A helical minibinder against a DUF7344 domain

A binder for this site had to cover a small nonpolar patch of valine, proline and methionine while satisfying the arginines, aspartates and histidines around it. The target was a DUF7344 domain-containing protein from Natronosalvus, and the binder a 94-residue minibinder. Nothing here rests on binding measurements; every structure and outcome was predicted.

Target sequence: MSKTRPMVRNREVAYRVLANPRQRRLLTTLAERGRDSVDGLVEAVTRRECLPDDDAEDRRRVRRDVHVSLVHVHLPMVADHGLIEYDRDEGDVALLDGSGSAAFEGVLELAVSEA

Starting design: SKLYKQAEKYTKRLRDTYRAFKRIMRNGDSDDDDDRIEIRYAVQSFRYFYRKALQYLNEIEASSDDSDDVDRLLRKFIRAVNILQDALDFIESR

Backbone model:
């Protein structure tokens, strides 16, 4: 009896996770902080996407889009790859590897080497 | 009483959820508002996790019953199916 292989640790993970700029930003933020709330991650991603000249209505629109996409798509997807723990009910997010920057860079390095 | 009973239950739920999703998408009439964006993301989430659920199910069926990986894969499968149901419930509520 042999054990099944580990979950994907290759270019497919890198392509899926790192292709999206919001997923890159949330992982970078977690690598710096270890953990954050959904609201804190929304702030970090929104700040990167807002332009200096955006008015309050445009900033609210960007923030809502970021919040909805993180909750419905990005956080569940990144958690499914085993990179974070995401508590939907409490809105808590934590990096699972403990060495987030190194793991993130390793995944990124795989994506670059594909070329 | 066994992992097979859970897998069968959630496989049926996966099929039922997918059929309901396809029916809604065929009738995809959003009167839109500020919720159109959220529906779009929920649809994206549904499509992603449907593919993952099928992948986990295939891996479970290929594994031995005594593998520690089967229990882990079953948890991932159930989680994916529950995410699908949540996305569908959200879309239907709009």
């Amino acid at each position: 009896m042999s054990k099944t292989r580990p979950m994907v640790r290759n270019r497919e993970v890198a392509y899926r996770v790192l292709a999206n700029p919001r997923q890159r930003r949330l992982l970078t933020t977690l690598a710096e902080r270890g953990r954050d709330s959904v609201d804190g991650l929304v702030e970090a991603v929104t700040r990167r996407e807002c332009l200096p000249d955006d008015d309050a209505e445009d900033r609210r629109r960007v923030r809502r889009d970021v919040h909805v996409s993180l909750v419905h798509v990005h956080l569940p997807m990144v958690a499914d790859h085993g990179l974070i723990e995401y508590d939907r009910d409490e809105g808590d997010v934590a990096l699972l590897d403990g060495s987030g920057s190194a793991a993130f860079e390793g995944v990124l390095e795989l994506a670059v080497s594909e070329a | 009483s066994k992992l097979y009973k859970q897998a069968e239950k959630y496989t049926k739920r996966l099929r039922d959820t997918y059929r309901a999703f396809k029916r809604i998408m065929r009738n995809g009439d959003s009167d839109d508002d500020d919720d159109r964006i959220e529906i779009r993301y929920a649809v994206q989430s549904f499509r992603y996790f449907y593919r993952k659920a099928l992948q986990y199910l295939n891996e479970i069926e290929a594994s031995s019953d005594d593998s520690d990986d089967v229990d882990r894969l079953l948890r991932k499968f159930i989680r994916a199916v529950n995410i699908l149901q949540d996305a569908l419930d959200f879309i239907e509520s709009r």

The binder's second helix lay along the site, from Glu38 beside target Arg64 to Lys52 and Tyr56 beside target Asp80. From the third helix, Asp86 paired with target Arg88 and Phe90 rested on target His72. Each step was built on and compared with the incumbent, the best design so far, initially the starting design.

Step 1, D35Y/K52Y, ranked far worse. Binder Asp35 had only grazed target Arg64, whereas Lys52 had formed a salt bridge with target Asp80. The variant could not be placed reliably, perhaps because a neutral tyrosine cannot supply that charge pairing.

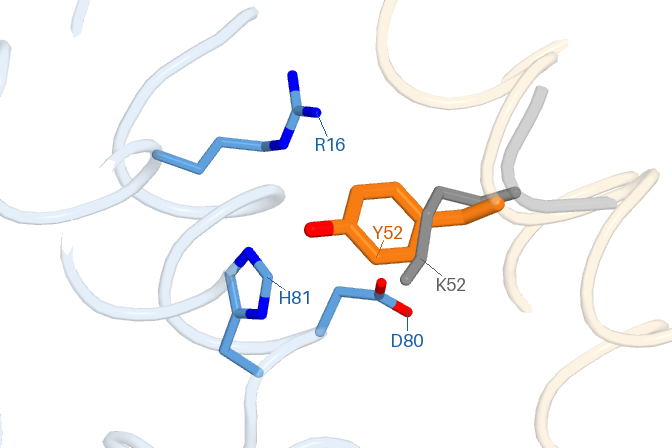
K52Y near target Asp80 and His81, with the old side chain gray, the new one orange and target residues blue. Here and below, any dashes link polar atoms that lie close in one sampled model; only those that persist from model to model count as bonds in the text.

In step 2, I37Y/Y41E was predicted to diminish binding sharply. Binder Ile37 had scarcely reached target Asp65, but Tyr41 had hydrogen-bonded to it and lain against Val68, Ser69 and Val73. No dependable pose emerged. Glutamate would put a negative charge beside Asp65, although the bulkier Tyr37 may also have interfered.

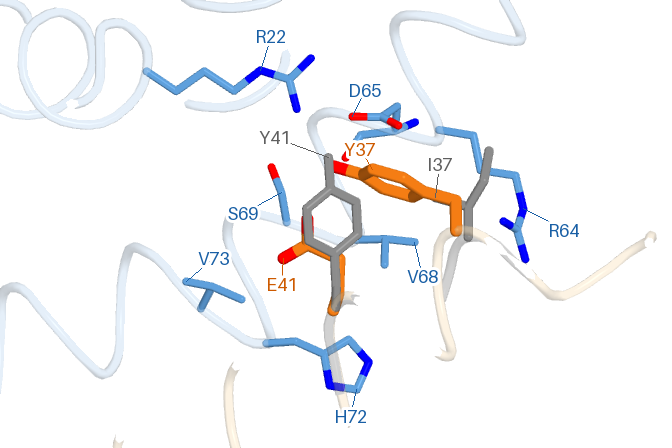
I37Y/Y41E with target Asp65, Val68, Ser69 and Val73.

Step 3, Y56K/S63A, was computed to be highly unfavorable. Binder Tyr56 had hydrogen-bonded to target Asp80, while Ser63 sat in a loop without lasting target contact. Lysine might seem a natural partner for aspartate, yet the placement became uncertain, leaving the cause unclear.

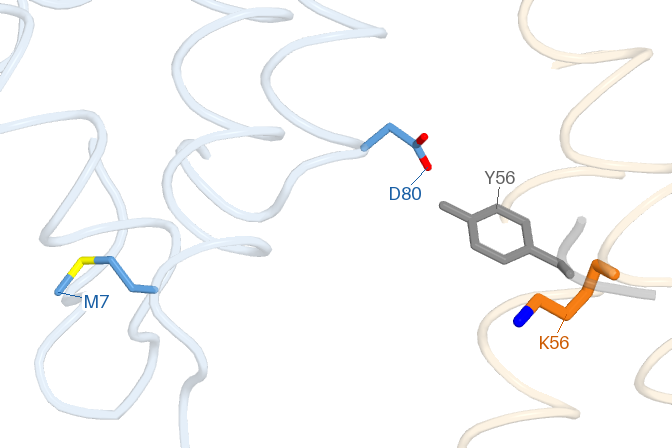
Y56K with target Met7 and Asp80.

E38K/Y41F, step 4, ranked about level with the incumbent, which was retained. The pose differed, however. Binder Glu38 had formed a salt bridge with target Arg64 and touched Val68; now Lys38 lay against target Tyr15, and Phe41 against Tyr15 and Arg16. Reversing one charge and removing the hydroxyl that could bond to Asp65 may have weakened the preference for the original site.

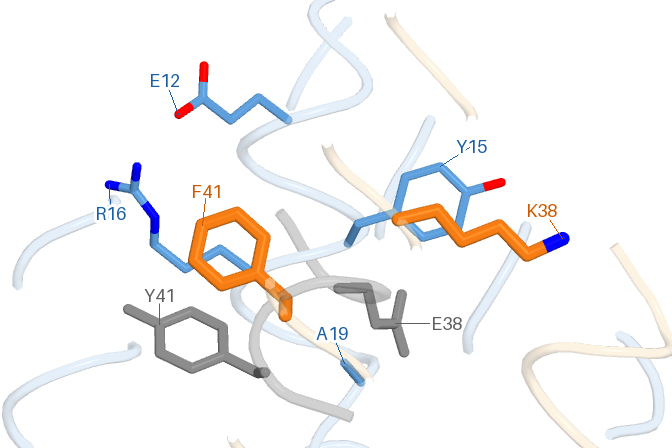
E38K/Y41F with target Tyr15 and Arg16.

Step 5 introduced Y41D/Q44Y and ranked much worse. Binder Tyr41 and Gln44 had both covered target Val73, and the variant had no trustworthy pose. Aspartate is too short to replace the ring and might repel target Asp65, while tyrosine at 44 demands more room.

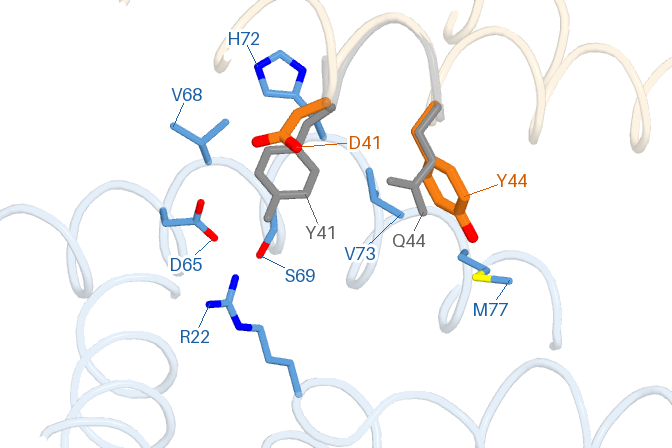
Y41D/Q44Y with target Asp65, Val73 and Met77.

For step 6, D35E/Y41R, the computed effect was strongly unfavorable. The change at binder position 35 merely lengthened a peripheral acid. Arginine could in principle pair with target Asp65 in place of Tyr41's hydrogen bond, but no clear binding mode appeared, suggesting that opposite charge alone was insufficient.

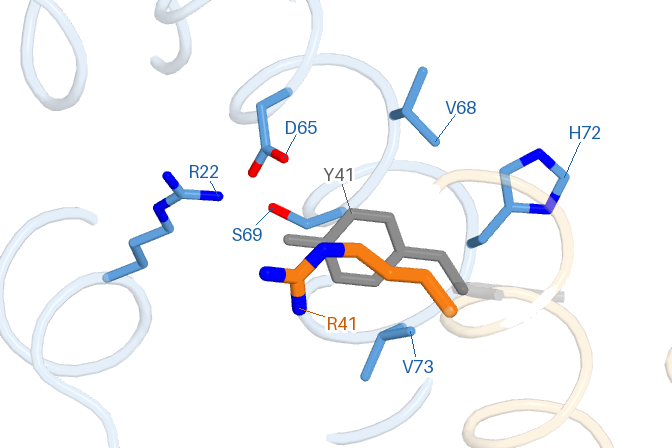
Y41R with target Arg22, Asp65 and Val68.

Y41Q/D86S in step 7 was predicted to diminish binding. It removed both the ring of binder Tyr41 and the salt bridge from Asp86 to target Arg88. Glutamine and serine can hydrogen-bond but offer neither ring nor charge. The pose was uncertain, and either loss could have been responsible.

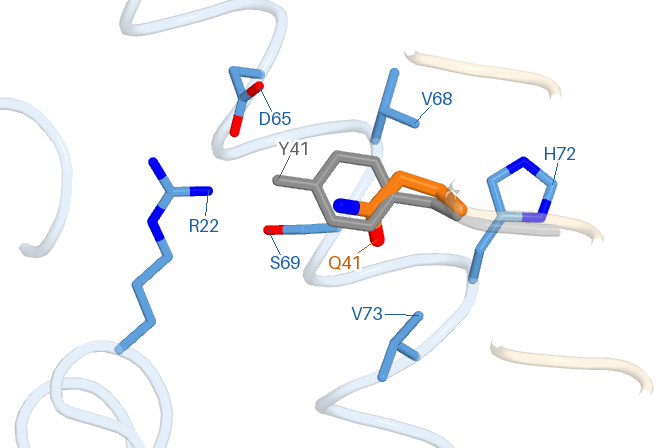
Y41Q with target Asp65, Ser69 and Val73.

Step 8, E38L/Y41H, ranked far below the incumbent and gave no reliable pose. Leucine could not reproduce binder Glu38's salt bridge to target Arg64. Histidine offered a smaller ring still able to hydrogen-bond to target Asp65, but its own effect could not be separated out.

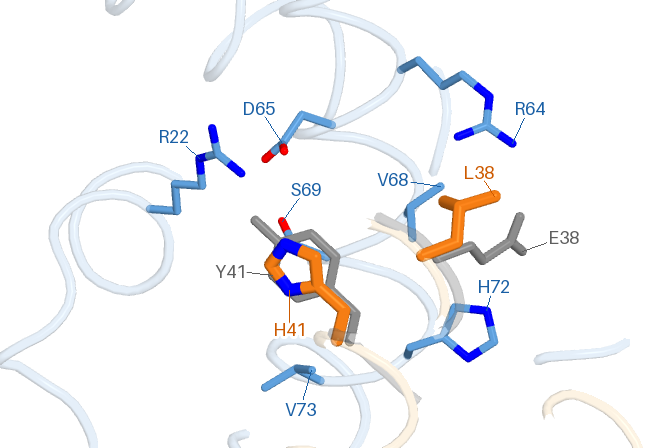
E38L/Y41H with target Arg64, Asp65 and Val68.

In step 9, S45G/K52R was predicted to boost binding greatly, and the variant became the incumbent. Binder Ser45 had rested on target His72 and hydrogen-bonded to its backbone; Gly45 only brushed His72 and Val73. Arg52 kept the salt bridge to target Asp80. Glycine may have let the helices settle together, and arginine's broad charged group can grip a carboxylate through two hydrogen bonds, but neither change was tested alone.

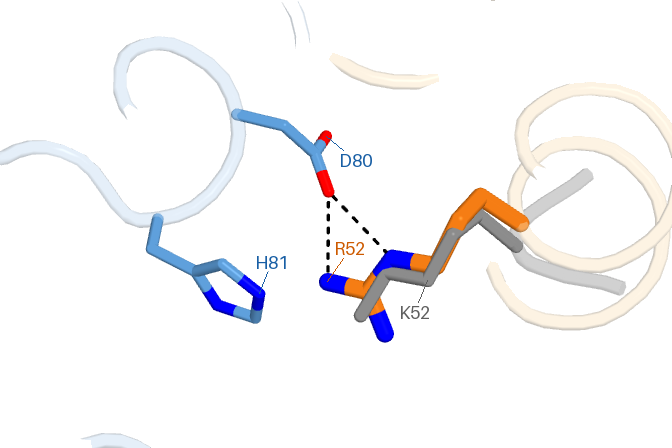
K52R with target Asp80 and His81.

R52K/R79H, step 10, was computed to be very unfavorable. Binder Lys52 still paired with target Asp80, while His79 lost the faint contact Arg79 had made with that residue. These small differences did not explain so large a drop, though it was consistent with a preference for arginine at 52.

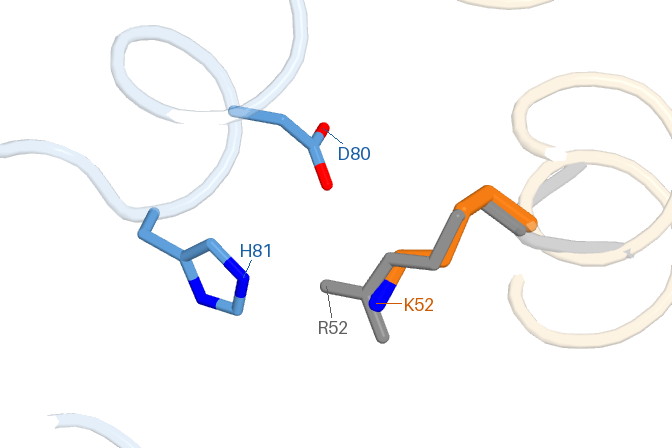
R52K with target Asp80 and His81.

Step 11 tried F49H/R52K, which ranked far worse. Binder Phe49 had covered target Pro76, Met77 and Asp80, next to the Arg52 salt bridge. The variant had no convincing placement. A more polar ring plausibly suited this largely nonpolar patch poorly, though the return to lysine may also have contributed.

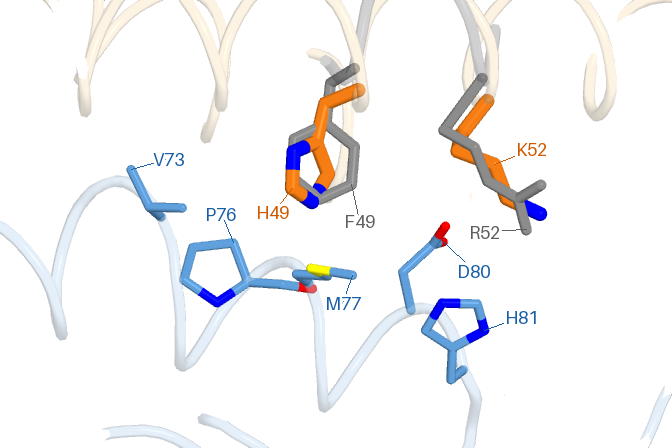
F49H/R52K with target Pro76, Met77 and Asp80.

Y41G/R79Y in step 12 left predicted binding essentially unchanged and was not carried forward. Binder Gly41 lost the hydrogen bond to target Asp65 and kept only glancing contacts, and Glu38 let go of target Arg64 and Val68. Meanwhile, Tyr79 hydrogen-bonded to the backbone of target Pro76 and leaned on Asp80, and binder Arg40 and Lys76 formed salt bridges with target Asp65 and Asp80, respectively. These gains apparently offset the losses, so a ring at 41 was not indispensable.

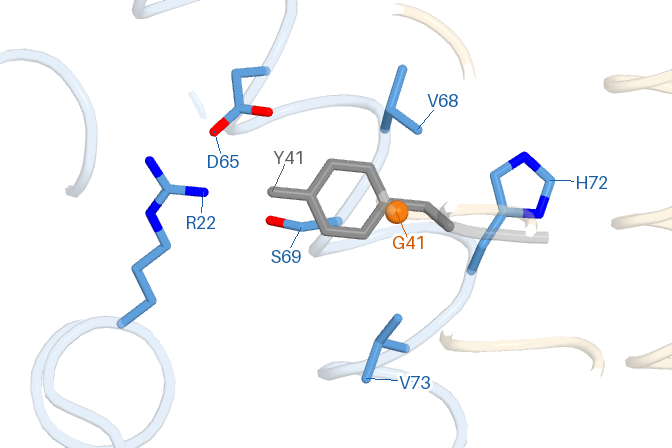
Y41G with target Asp65, Val68, Ser69 and Val73.

Step 13, F49Y/R79K, was predicted to diminish binding severely, and its pose was unresolved. Binder Arg79 had hardly touched target Asp80, and lysine preserved its charge. The likelier cause was the hydroxyl added at 49, which may have been hard to accommodate against target Pro76 and Met77.

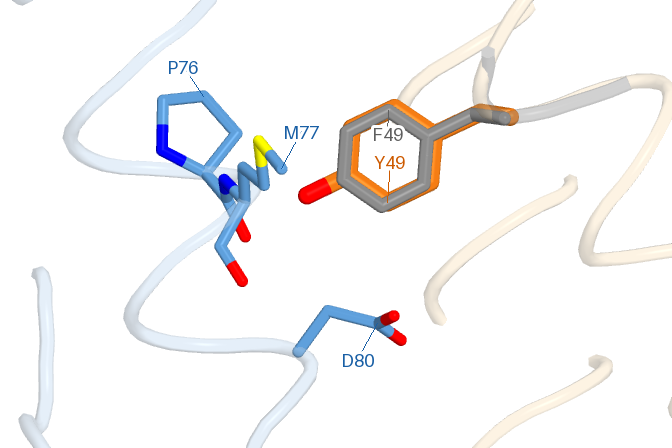
F49Y with target Pro76, Met77 and Asp80.

D34E/R52Y, step 14, ranked much worse. Binder Asp34 had made only marginal contact with target Arg64, but Arg52 had paired with target Asp80. As in step 1, tyrosine at 52 came with an unreliable pose, again pointing to the missing positive charge.

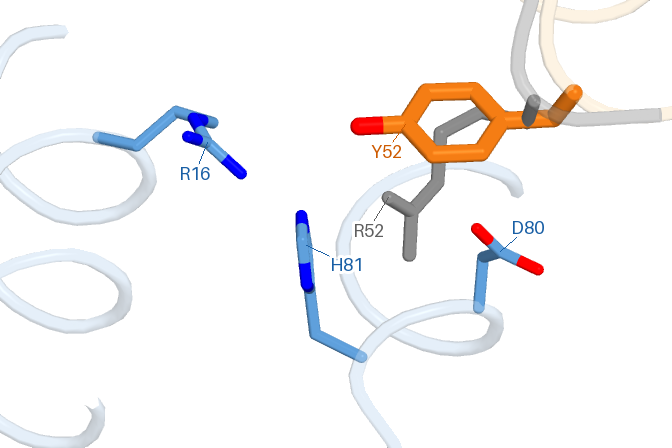
R52Y with target Arg16, Asp80 and His81.

In step 15, D34E/F49Y was computed to be strongly unfavorable, with no well-defined complex. The binder's longer acid at 34 was peripheral, whereas Tyr49 altered the ring that had covered target Pro76 and Met77. Two similar results with different companion changes implicated the hydroxyl without isolating it.

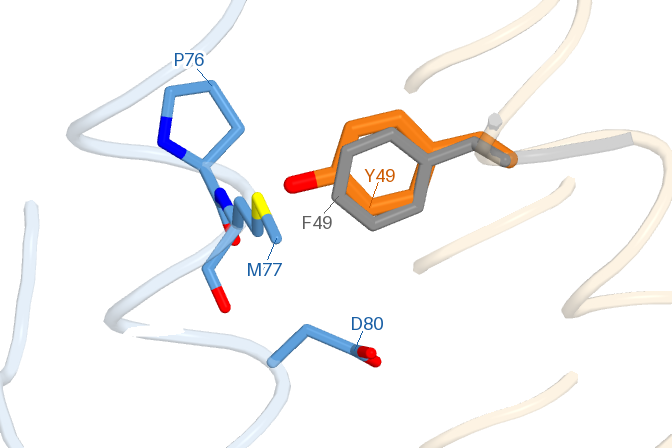
F49Y beside target Pro76, Met77 and Asp80.

Step 16, Y48F/I83R, ranked worse. Binder Phe48 stayed against target Met77 but lacked Tyr48's hydrogen bond to His81. Arg83 pressed on target Pro76, which Ile83 had only skimmed, but brought its positive charge close to target Arg88. The lost bond, the repulsion or both could account for the result.

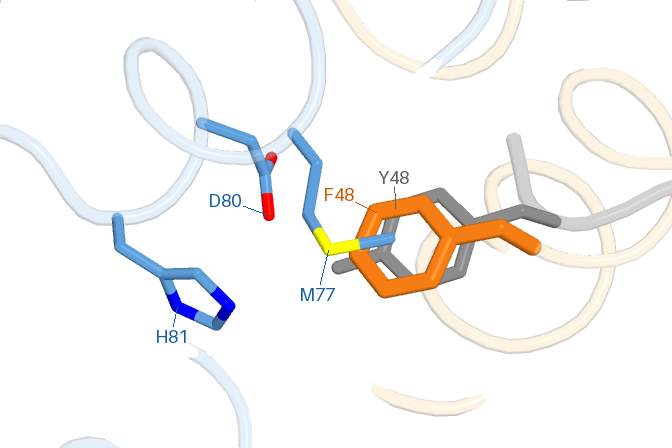
Y48F with target Met77, Asp80 and His81.

Y41H/D68E in step 17 was predicted to boost binding and gave a new incumbent. Binder His41 preserved the hydrogen bond to target Asp65 and the packing on Val68 and Ser69, giving up Val73, while binder Ile83 settled onto target Pro76. Neither acid at binder position 68 made steady target contact. The compact ring may have fitted better, though Glu68 could have acted indirectly. Unlike in step 8, histidine was accompanied by Glu38, Gly45 and Arg52.

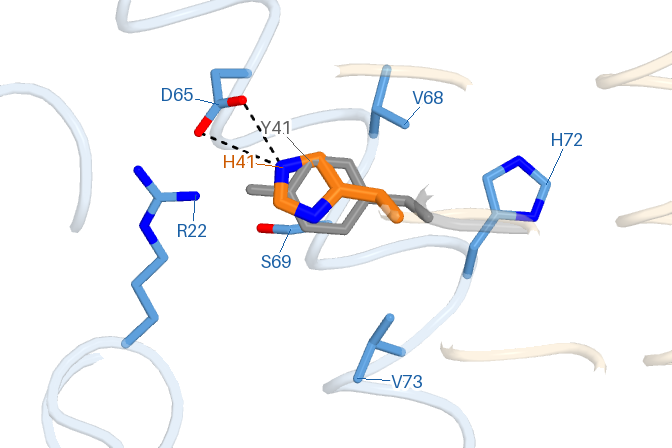
Y41H with target Asp65, Val68 and Ser69.

Step 18, R52Q/Y56W, was computed to be unfavorable. Binder Arg52 and Tyr56 had both engaged target Asp80. In the altered pose, Gln52 just reached target Arg61 and Asp65, and Trp56 grazed Asp65. Removing the charge and the hydroxyl together probably released the anchor at Asp80.

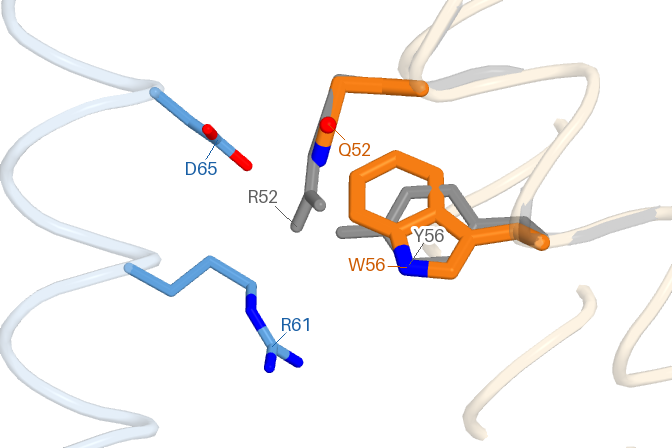
R52Q/Y56W with target Arg61 and Asp65.

The best design overall came from step 17 and carried Y41H/S45G/K52R/D68E. It ranked far better than the start, with a confidently predicted interface.

Final design: SKLYKQAEKYTKRLRDTYRAFKRIMRNGDSDDDDDRIEIRHAVQGFRYFYRRALQYLNEIEASSDDSEDVDRLLRKFIRAVNILQDALDFIESR

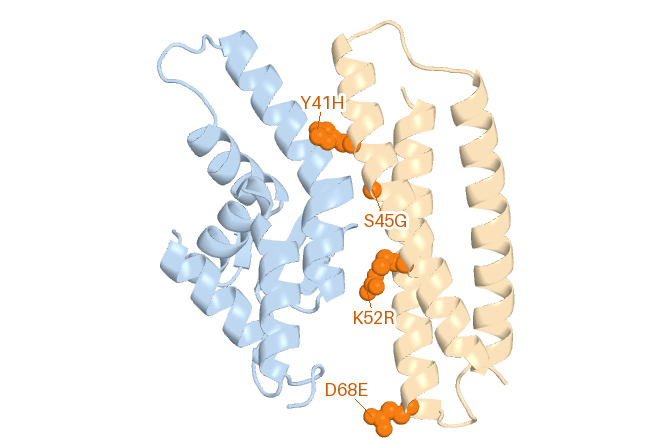
The final complex, with the target pale blue, the binder pale orange and side chains that differ from the start as orange spheres.

The predictions favored a binder with polar anchors flanking a nonpolar center, though paired changes left individual contributions uncertain. Target Asp80 was best served by arginine at binder position 52 and the hydroxyl of Tyr56. At the other end, binder Glu38 paired with target Arg64, and a compact hydrogen-bonding ring, His41, met Asp65; binder Asp86 paired with target Arg88. In the center, the preferred binder had glycine at 45, Gln44 on target Val73, Tyr48 and Phe49 on Met77, Phe49 and Ile83 on Pro76, and Phe90 on Val68 and His72. The predictions argued against charged side chains at 41, more polar rings at 49, neutral residues at 52, loss of the acids at 38 or 86, and positive charge at 83 beside target Arg88.